Mutational analysis of a minibinder against V-type ATP synthase subunit F

The binder covers a surface of V-type ATP synthase subunit F, from the TACK group of archaea, where a helix lies beside hydrophobic strand residues and loops bearing basic side chains. The binder has 72 residues and meets this surface with two helices.

Target sequence: MVNYMKIVAMGSQDFVAGLKLAGVSEGYVVHDPQDADAKLSTLIKRTDVTLILIEERYAIEISNFYDKYLKLKQPIVAIIPTGRVKEGVRDYMSELIKRTIGVEVVVK

Starting binder sequence: SSKLSKKYLKKLAKPGKKILKKARKILAEFLKKMAEDGDDGEIAEAFKAKLAKELPDPAAAFEKVLAEKEEQ

Structure prediction before any mutation:
């Protein structure tokens, strides 16, 4: 049986290695947001990739991430929160996640 | 010196499997609906909403294991 439904993980070495051991189809270790952006721009052209799981800390540093990736109907790009962001950046990230995945975040 | 131990990766894989199990279930439902009704933006938005609802709990468990690495 051939599985055409590929889930791809992208992030730091341990993020990717952990998800690959968990059974993700492909993993891409990245070292900075430019590396992540370059790999994403190639991955979104593939017809056999349906979902991309990207580690939070790389997603928040890519310019125009929402317009480039999160608006896509296919593949769907989902940000996985890992807590590996600087303080203060989390509030910005909460807003970006809310706009992308439809989760309403109530900040008090 | 060692960067990633097998023990640490196995601890990550447990919540990682929960993330993938939920994602695969939702994705299979999405692909079936796309095949039946054709591609449209409402189906994609419903899929994103389900991911946003279902993934945070197993993702939090995964995050906890990542944080434990920083203490070692």
């Amino acid at each position: 049986m051939v599985n055409y439904m590929k889930i791809v993980a992208m992030g730091s070495q341990d993020f990717v290695a952990g998800l690959k051991l968990a059974g993700v189809s492909e993993g891409y270790v990245v070292h900075d947001p430019q590396d992540a952006d370059a790999k994403l721009s190639t991955l979104i052209k593939r017809t056999d990739v349906t979902l991309i799981l990207i580690e939070e800390r790389y997603a928040i540093e890519i310019s125009n991430f929402y317009d480039k990736y999160l608006k896509l109907k296919q593949p769907i790009v989902a940000i996985i929160p890992t807590g590996r962001v600087k303080e203060g950046v989390r509030d910005y990230m909460s807003e970006l996640i809310k706009r992308t995945i439809g989760v309403e975040v109530v900040v008090k | 010196s060692s960067k990633l131990s097998k023990k640490y990766l196995k601890k990550l894989a447990k919540p990682g499997k929960k993330i993938l199990k939920k994602a695969r279930k939702i994705l299979a439902e999405f692909l079936k609906k796309m095949a039946e009704d054709g591609d449209d933006g409402e189906i994609a938005e419903a899929f994103k909403a389900k991911l946003a609802k279902e993934l945070p709990d197993p993702a939090a468990a995964f995050e906890k294991v990542l944080a434990e690495k920083e203490e070692q």

All structures and outcomes here come from computational prediction, and none is measured. Each mutant is compared with its parent, the best design up to that point, and every mutation is in the binder.

K10L/M34Y alters two positions in the first helix. Lys10 only grazes target Leu21, and Met34 has no stable contact. The pair is predicted to be neutral and is not kept. Leu10 rests against target Leu21 while Tyr34 stays unengaged; binder Glu70 gains target Arg84, and Ala52 loses target Ile101. These gains and losses may cancel.

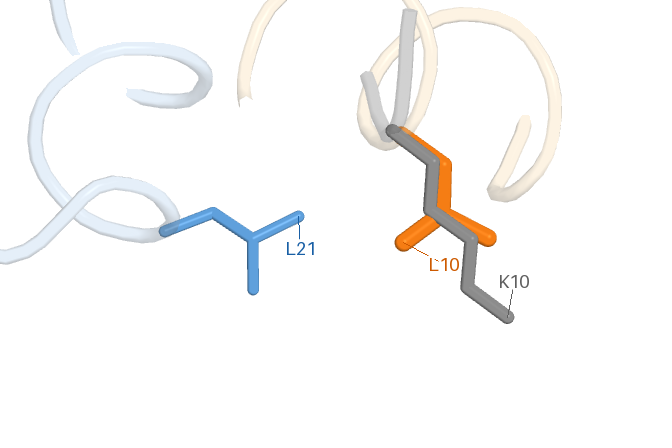
K10L beside target Leu21, with the old side chain in gray, the new one in orange and the target in blue. Here and below, any dashes link polar atoms that lie close in one sampled model; the text counts only contacts that most of the models share.

In A13S/R24K, the original Ala13 lies against target Leu21, and Arg24 hydrogen-bonds to the backbone of target Gly23. Predicted binding is essentially unchanged, so the parent stays. Ser13 keeps its contact, Lys24 trades the hydrogen bond for packing against target Ile7, and binder Leu20 loses target Ala22. Both sites appear to tolerate these conservative changes.

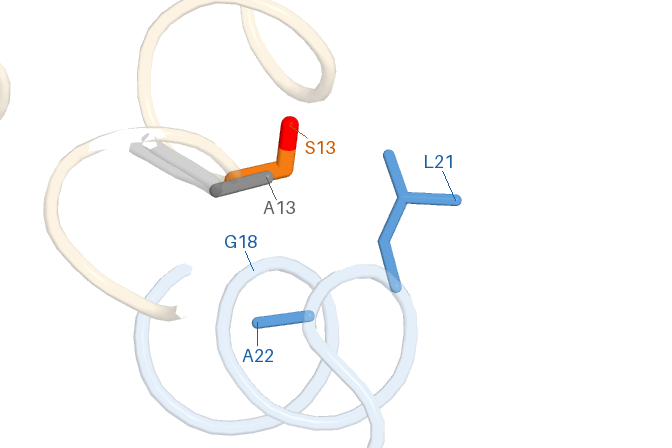
A13S with target Gly18, Leu21 and Ala22.

Y8H replaces a first-helix tyrosine that both packs against and hydrogen-bonds to target Asp14. The mutation is predicted to be strongly deleterious. His8 holds no stable contact, and binder Leu4 and Leu12 lose target Gln13 and Asp14, respectively, although the second helix gains contacts nearby. Histidine is probably too short to stand in for the phenol.

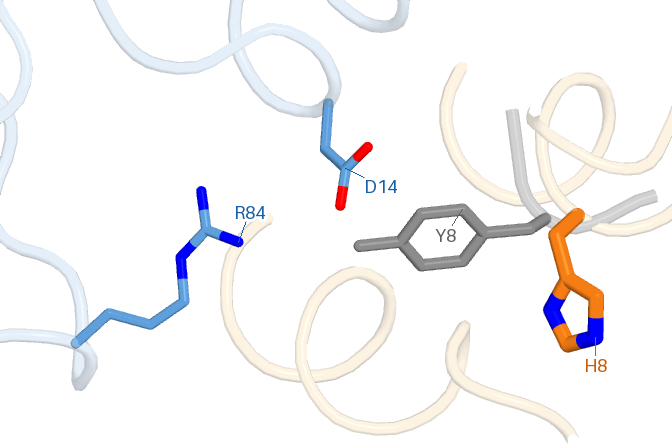
Y8H with target Asp14 and Arg84.

L20I/F47Y changes one residue in each helix. Leu20 touches target Ala22, Gly23 and Val24, and Phe47 touches target Ile76. This mutant is expected to help and becomes the parent. Ile20 sits against target Ile7 and Val24, Tyr47 has no persistent contact, and binder Glu63 gains a hydrogen bond to the backbone of target Gly83. Isoleucine may fit better against the hydrophobic strand, but neither mutation is tested alone.

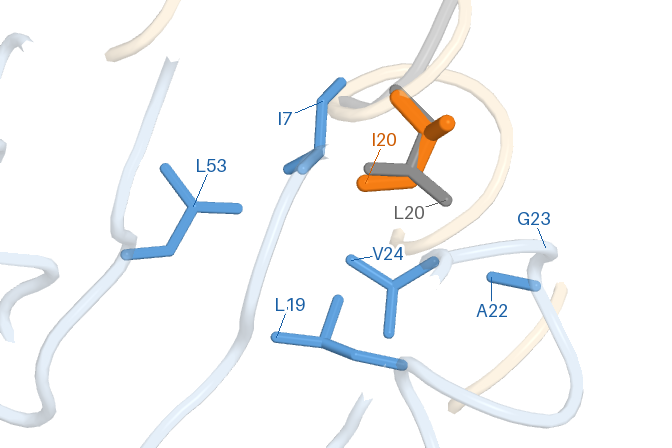
L20I with target Ile7, Leu19, Ala22, Gly23, Val24 and Leu53.

A23I/L66V enlarges Ala23, which only brushes target Ile7 and Leu51, and shortens Leu66, which meets target Thr82 and Arg84 from the second helix. The pair is predicted to weaken binding greatly. Ile23 reaches target Ile7, Leu51 and Leu53, and Val66 keeps its partners, but binder Ile20 loses target Ile7. The added bulk at position 23 may displace its neighbor, though the smaller valine could also contribute.

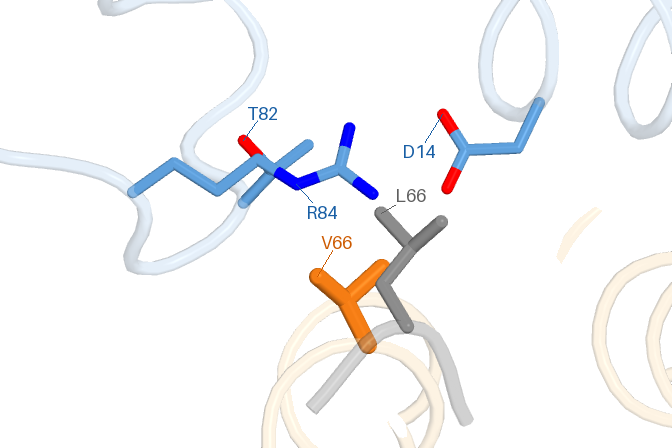
L66V with target Asp14, Thr82 and Arg84.

L51A trims a second-helix leucine that rests on target Ile76. It is expected to hurt substantially. Ala51 makes no lasting contact, the binder shifts on the target, and binder Glu63 loses its hydrogen bond to target Gly83. The leucine likely anchors this helix against the strand.

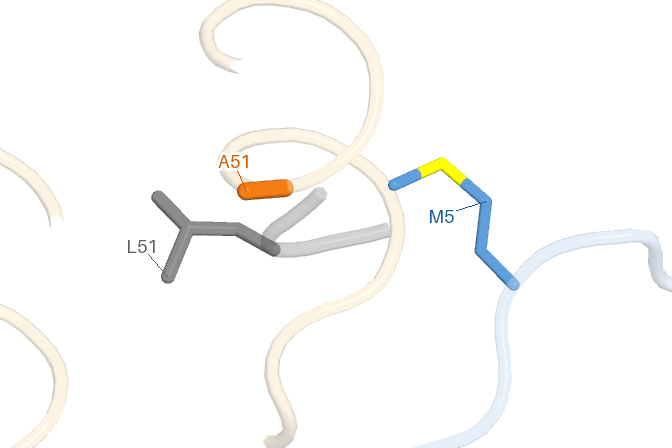
L51A with target Met5, the old binder superimposed on the new pose.

E71K reverses a charge near the binder's C-terminus, where Glu71 has no regular partner. The change is predicted to be neutral and is not retained. Lys71 is equally unengaged, which suggests that this position lies outside the interface.

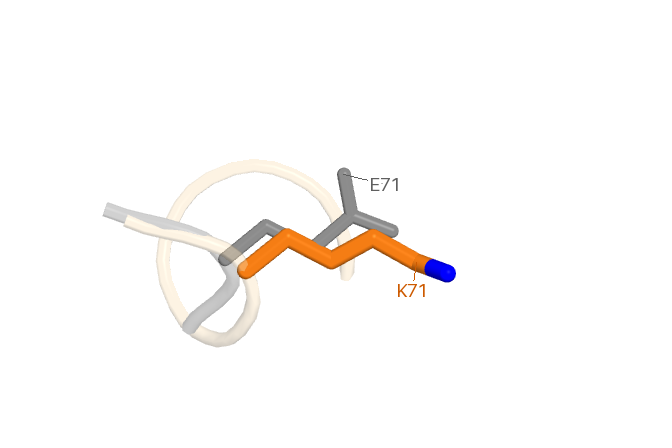
E71K, with no target residue near enough to be drawn.

L9K/L66K puts lysines in place of Leu9, which touches target Ala17, and Leu66, which touches target Thr82 and Arg84. The mutant is predicted to be severely deleterious, and the binder can no longer be placed reliably. Lys9 would bring charge to a nonpolar contact, and Lys66 could repel target Arg84; either might be responsible.

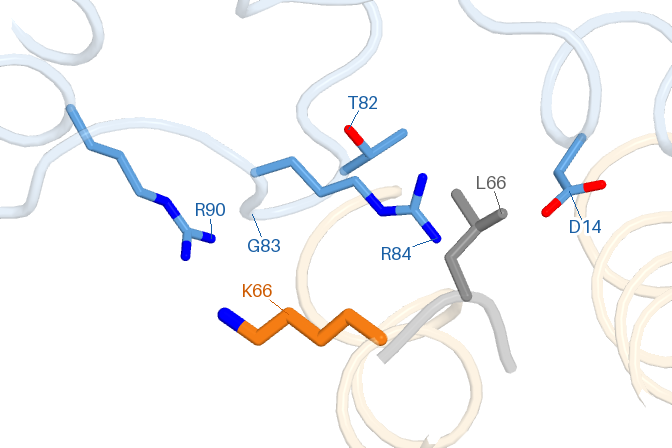
L66K with target Asp14, Thr82, Gly83, Arg84 and Arg90.

L12E/I20P affects two first-helix residues, Leu12 against target Asp14 and Gly18, and Ile20 against target Ile7 and Val24. Binding is predicted to be much weaker, and no dependable binding mode emerges. Glu12 would place one carboxylate beside another, while a mid-helix proline removes a backbone hydrogen bond. Both are plausible causes.

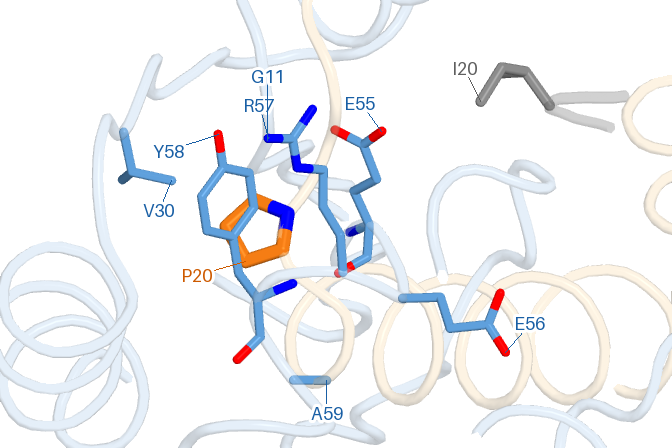
I20P, with the mutant superimposed on the earlier design's pose, and target Gly11, Val30 and Glu55 through Ala59.

L4I/K48R changes Leu4, a loop residue against target Gln13 and Asp14, and Lys48 in the second helix. The lysine hydrogen-bonds to the backbone of target Lys71 and Leu72 and lies along target Ile76 and Val103. The pair is expected to hurt. Ile4 keeps the same partners, whereas Arg48 bonds to the backbone of target Leu70 and Leu72 and loses target Val103. The broader guanidinium may suit this site less well, although an effect of Ile4 is not excluded.

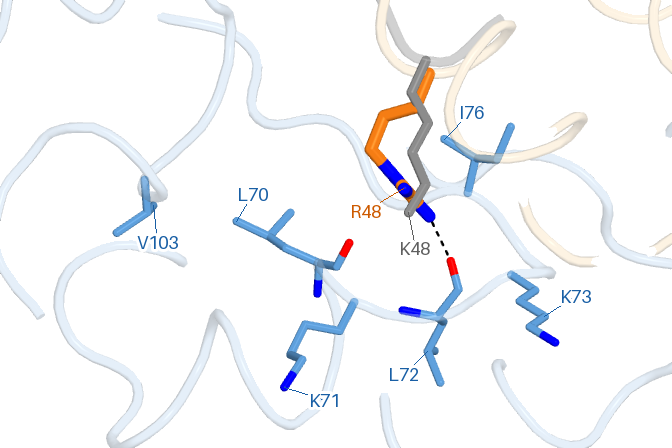
K48R with target Leu70, Lys71, Leu72, Lys73, Ile76 and Val103.

In L51Y/A60G, binder Leu51 starts against target Ile76, while Ala60, further along the same helix, has no stable contact. The mutant is predicted to be deleterious. Tyr51 touches target Leu51 as well as Ile76, but binder Ile20, Leu27 and Ala28 lose target Ile7, Leu51 and Met5, respectively. The ring may crowd the first helix, and glycine may destabilize the second.

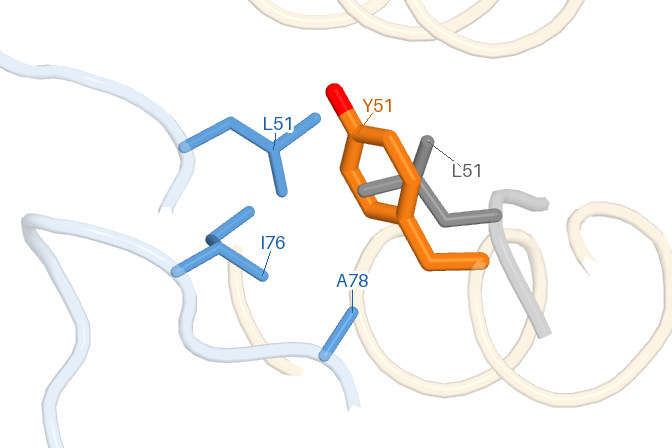
Binder mutation L51Y with target Leu51, Ile76 and Ala78.

L4V/Y8F shortens Leu4, which touches target Gln13 and Asp14, and removes the hydroxyl from Tyr8, the hydrogen-bond partner of target Asp14. It is predicted to weaken binding sharply, leaving the binder's placement uncertain. Together with Y8H, this points to a role for the tyrosine hydroxyl, though Val4 may share the blame.

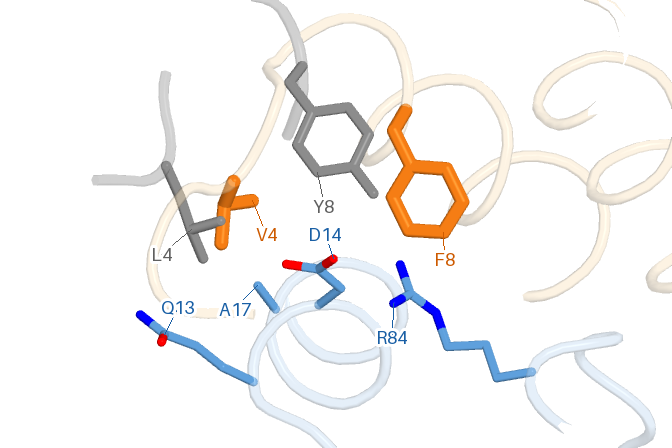
L4V/Y8F with target Gln13, Asp14, Ala17 and Arg84.

L9F/I20F introduces aromatic rings at Leu9, next to target Ala17, and Ile20, next to target Ile7 and Val24. The pair is expected to hurt considerably. Phe9 keeps its contact and Phe20 adds target Ala22 and Gly23, but binder Arg24 loses its hydrogen bond to target Gly23, and binder Leu51 leaves target Ile76. The rings seem to be accommodated at the expense of existing interactions.

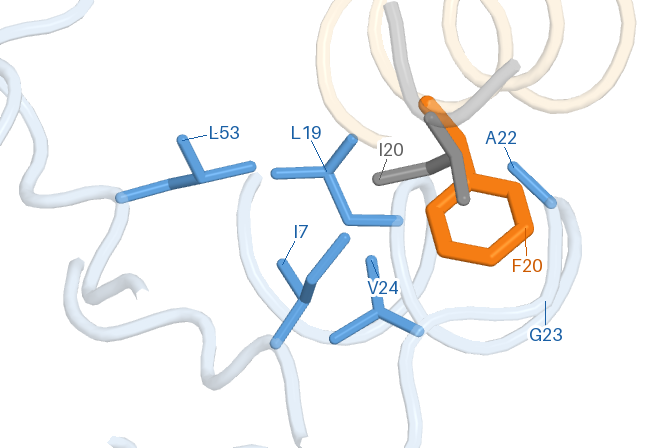
I20F with target Ile7, Leu19, Ala22, Gly23, Val24 and Leu53.

K33E/E70D reverses the charge of Lys33, a first-helix residue with no consistent contact, and shortens Glu70, which packs against target Arg84 and forms a salt bridge with it. The mutant is predicted to be beneficial, and both mutations are carried forward. Glu33 remains unengaged. Asp70 keeps the salt bridge but loses the packing and approaches the like charge of target Asp14. These contacts do not explain the gain.

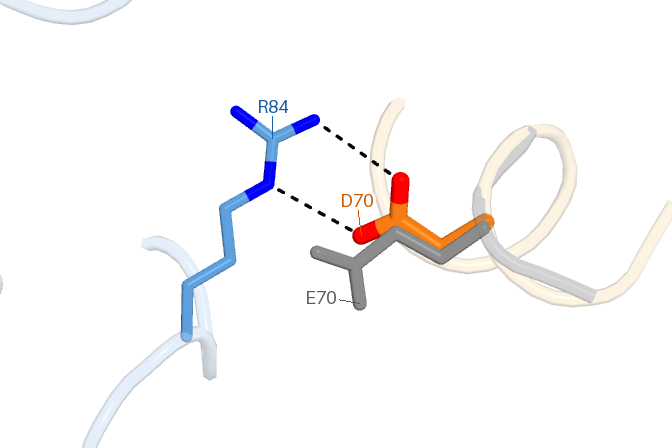
E70D with target Arg84.

I20V/A59S shortens Ile20, which sits against target Ile7 and Val24, and adds a hydroxyl to Ala59, which skims target Ile80. It is predicted to be strongly deleterious. Val20 gives up both partners for target Ala22, while Ser59 gains packing and a backbone-to-backbone hydrogen bond with target Pro81. Valine may be too short to reach the strand, a loss that the new loop contacts would not offset.

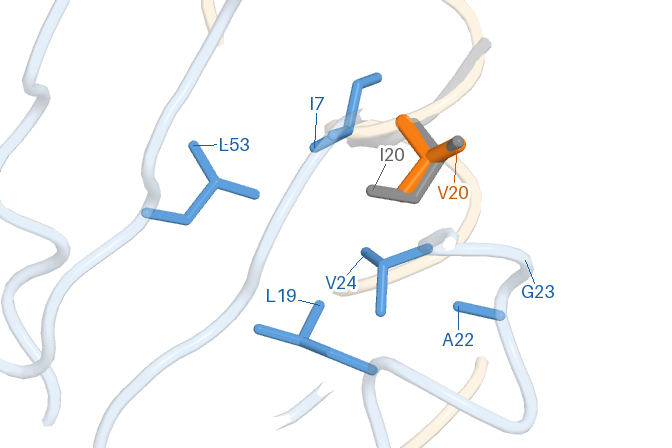
I20V with target Ile7, Leu19, Ala22, Gly23, Val24 and Leu53.

L66I exchanges the leucine against target Thr82 and Arg84 for its isomer. The mutation is predicted to strengthen binding and is kept. Ile66 retains only target Thr82, binder Glu63 gains packing against target Gly83, and Lys48 loses its hydrogen bond to target Lys71. The altered shape may let the helix settle against this loop, although the contacts give no clear cause.

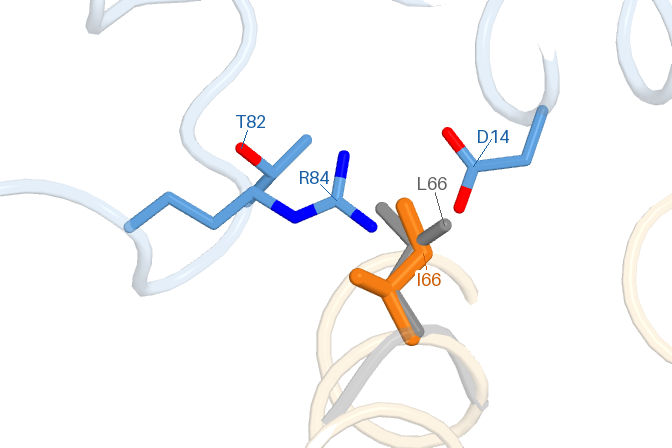
L66I with target Asp14, Thr82 and Arg84.

The best design overall is L20I/K33E/F47Y/L66I/E70D, which is predicted to bind much better than the starting design and has a confidently modelled interface.

Final binder sequence: SSKLSKKYLKKLAKPGKKIIKKARKILAEFLKEMAEDGDDGEIAEAYKAKLAKELPDPAAAFEKVIAEKDEQ

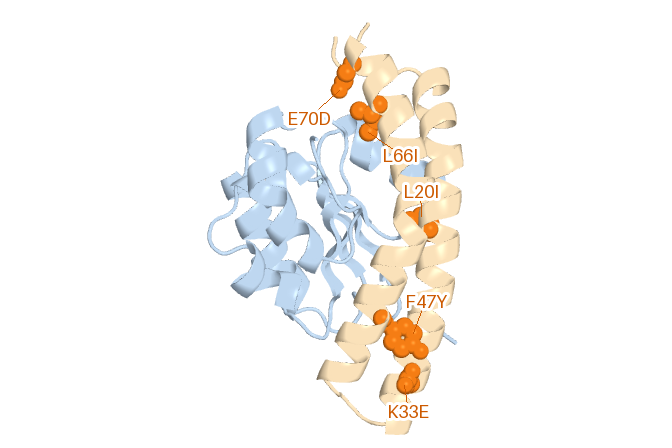
The final complex, with the target in pale blue, the binder in pale orange and the side chains that differ from the start as orange spheres.

Against this target, the predictions favor tyrosine at binder position 8 to hydrogen-bond with target Asp14, and leucines at 9 and 12 along the same target helix. Over the strands they favor medium-sized aliphatic side chains: Ile20 against target Ile7 and Val24, and binder Leu51 against target Ile76, with position 23 left small. Binder Leu27, Phe30, Leu31 and Phe62 extend the nonpolar face but are not varied. At the edges, the preferred design has Lys48 bonding to the backbone around target Leu72, Ile66 against target Thr82, and acidic residues at 63 and 70 paired with target Arg90 and Arg84.

The predictions disfavor histidine at 8 and alanine at 51 most directly. Paired mutations also argue against phenylalanine at 8, charge at 9, 12 or 66, proline or valine at 20, and aromatic rings at 9, 20 or 51. Added contacts are a poor guide here, since several mutants that gain them lose established packing elsewhere and are predicted to bind more weakly.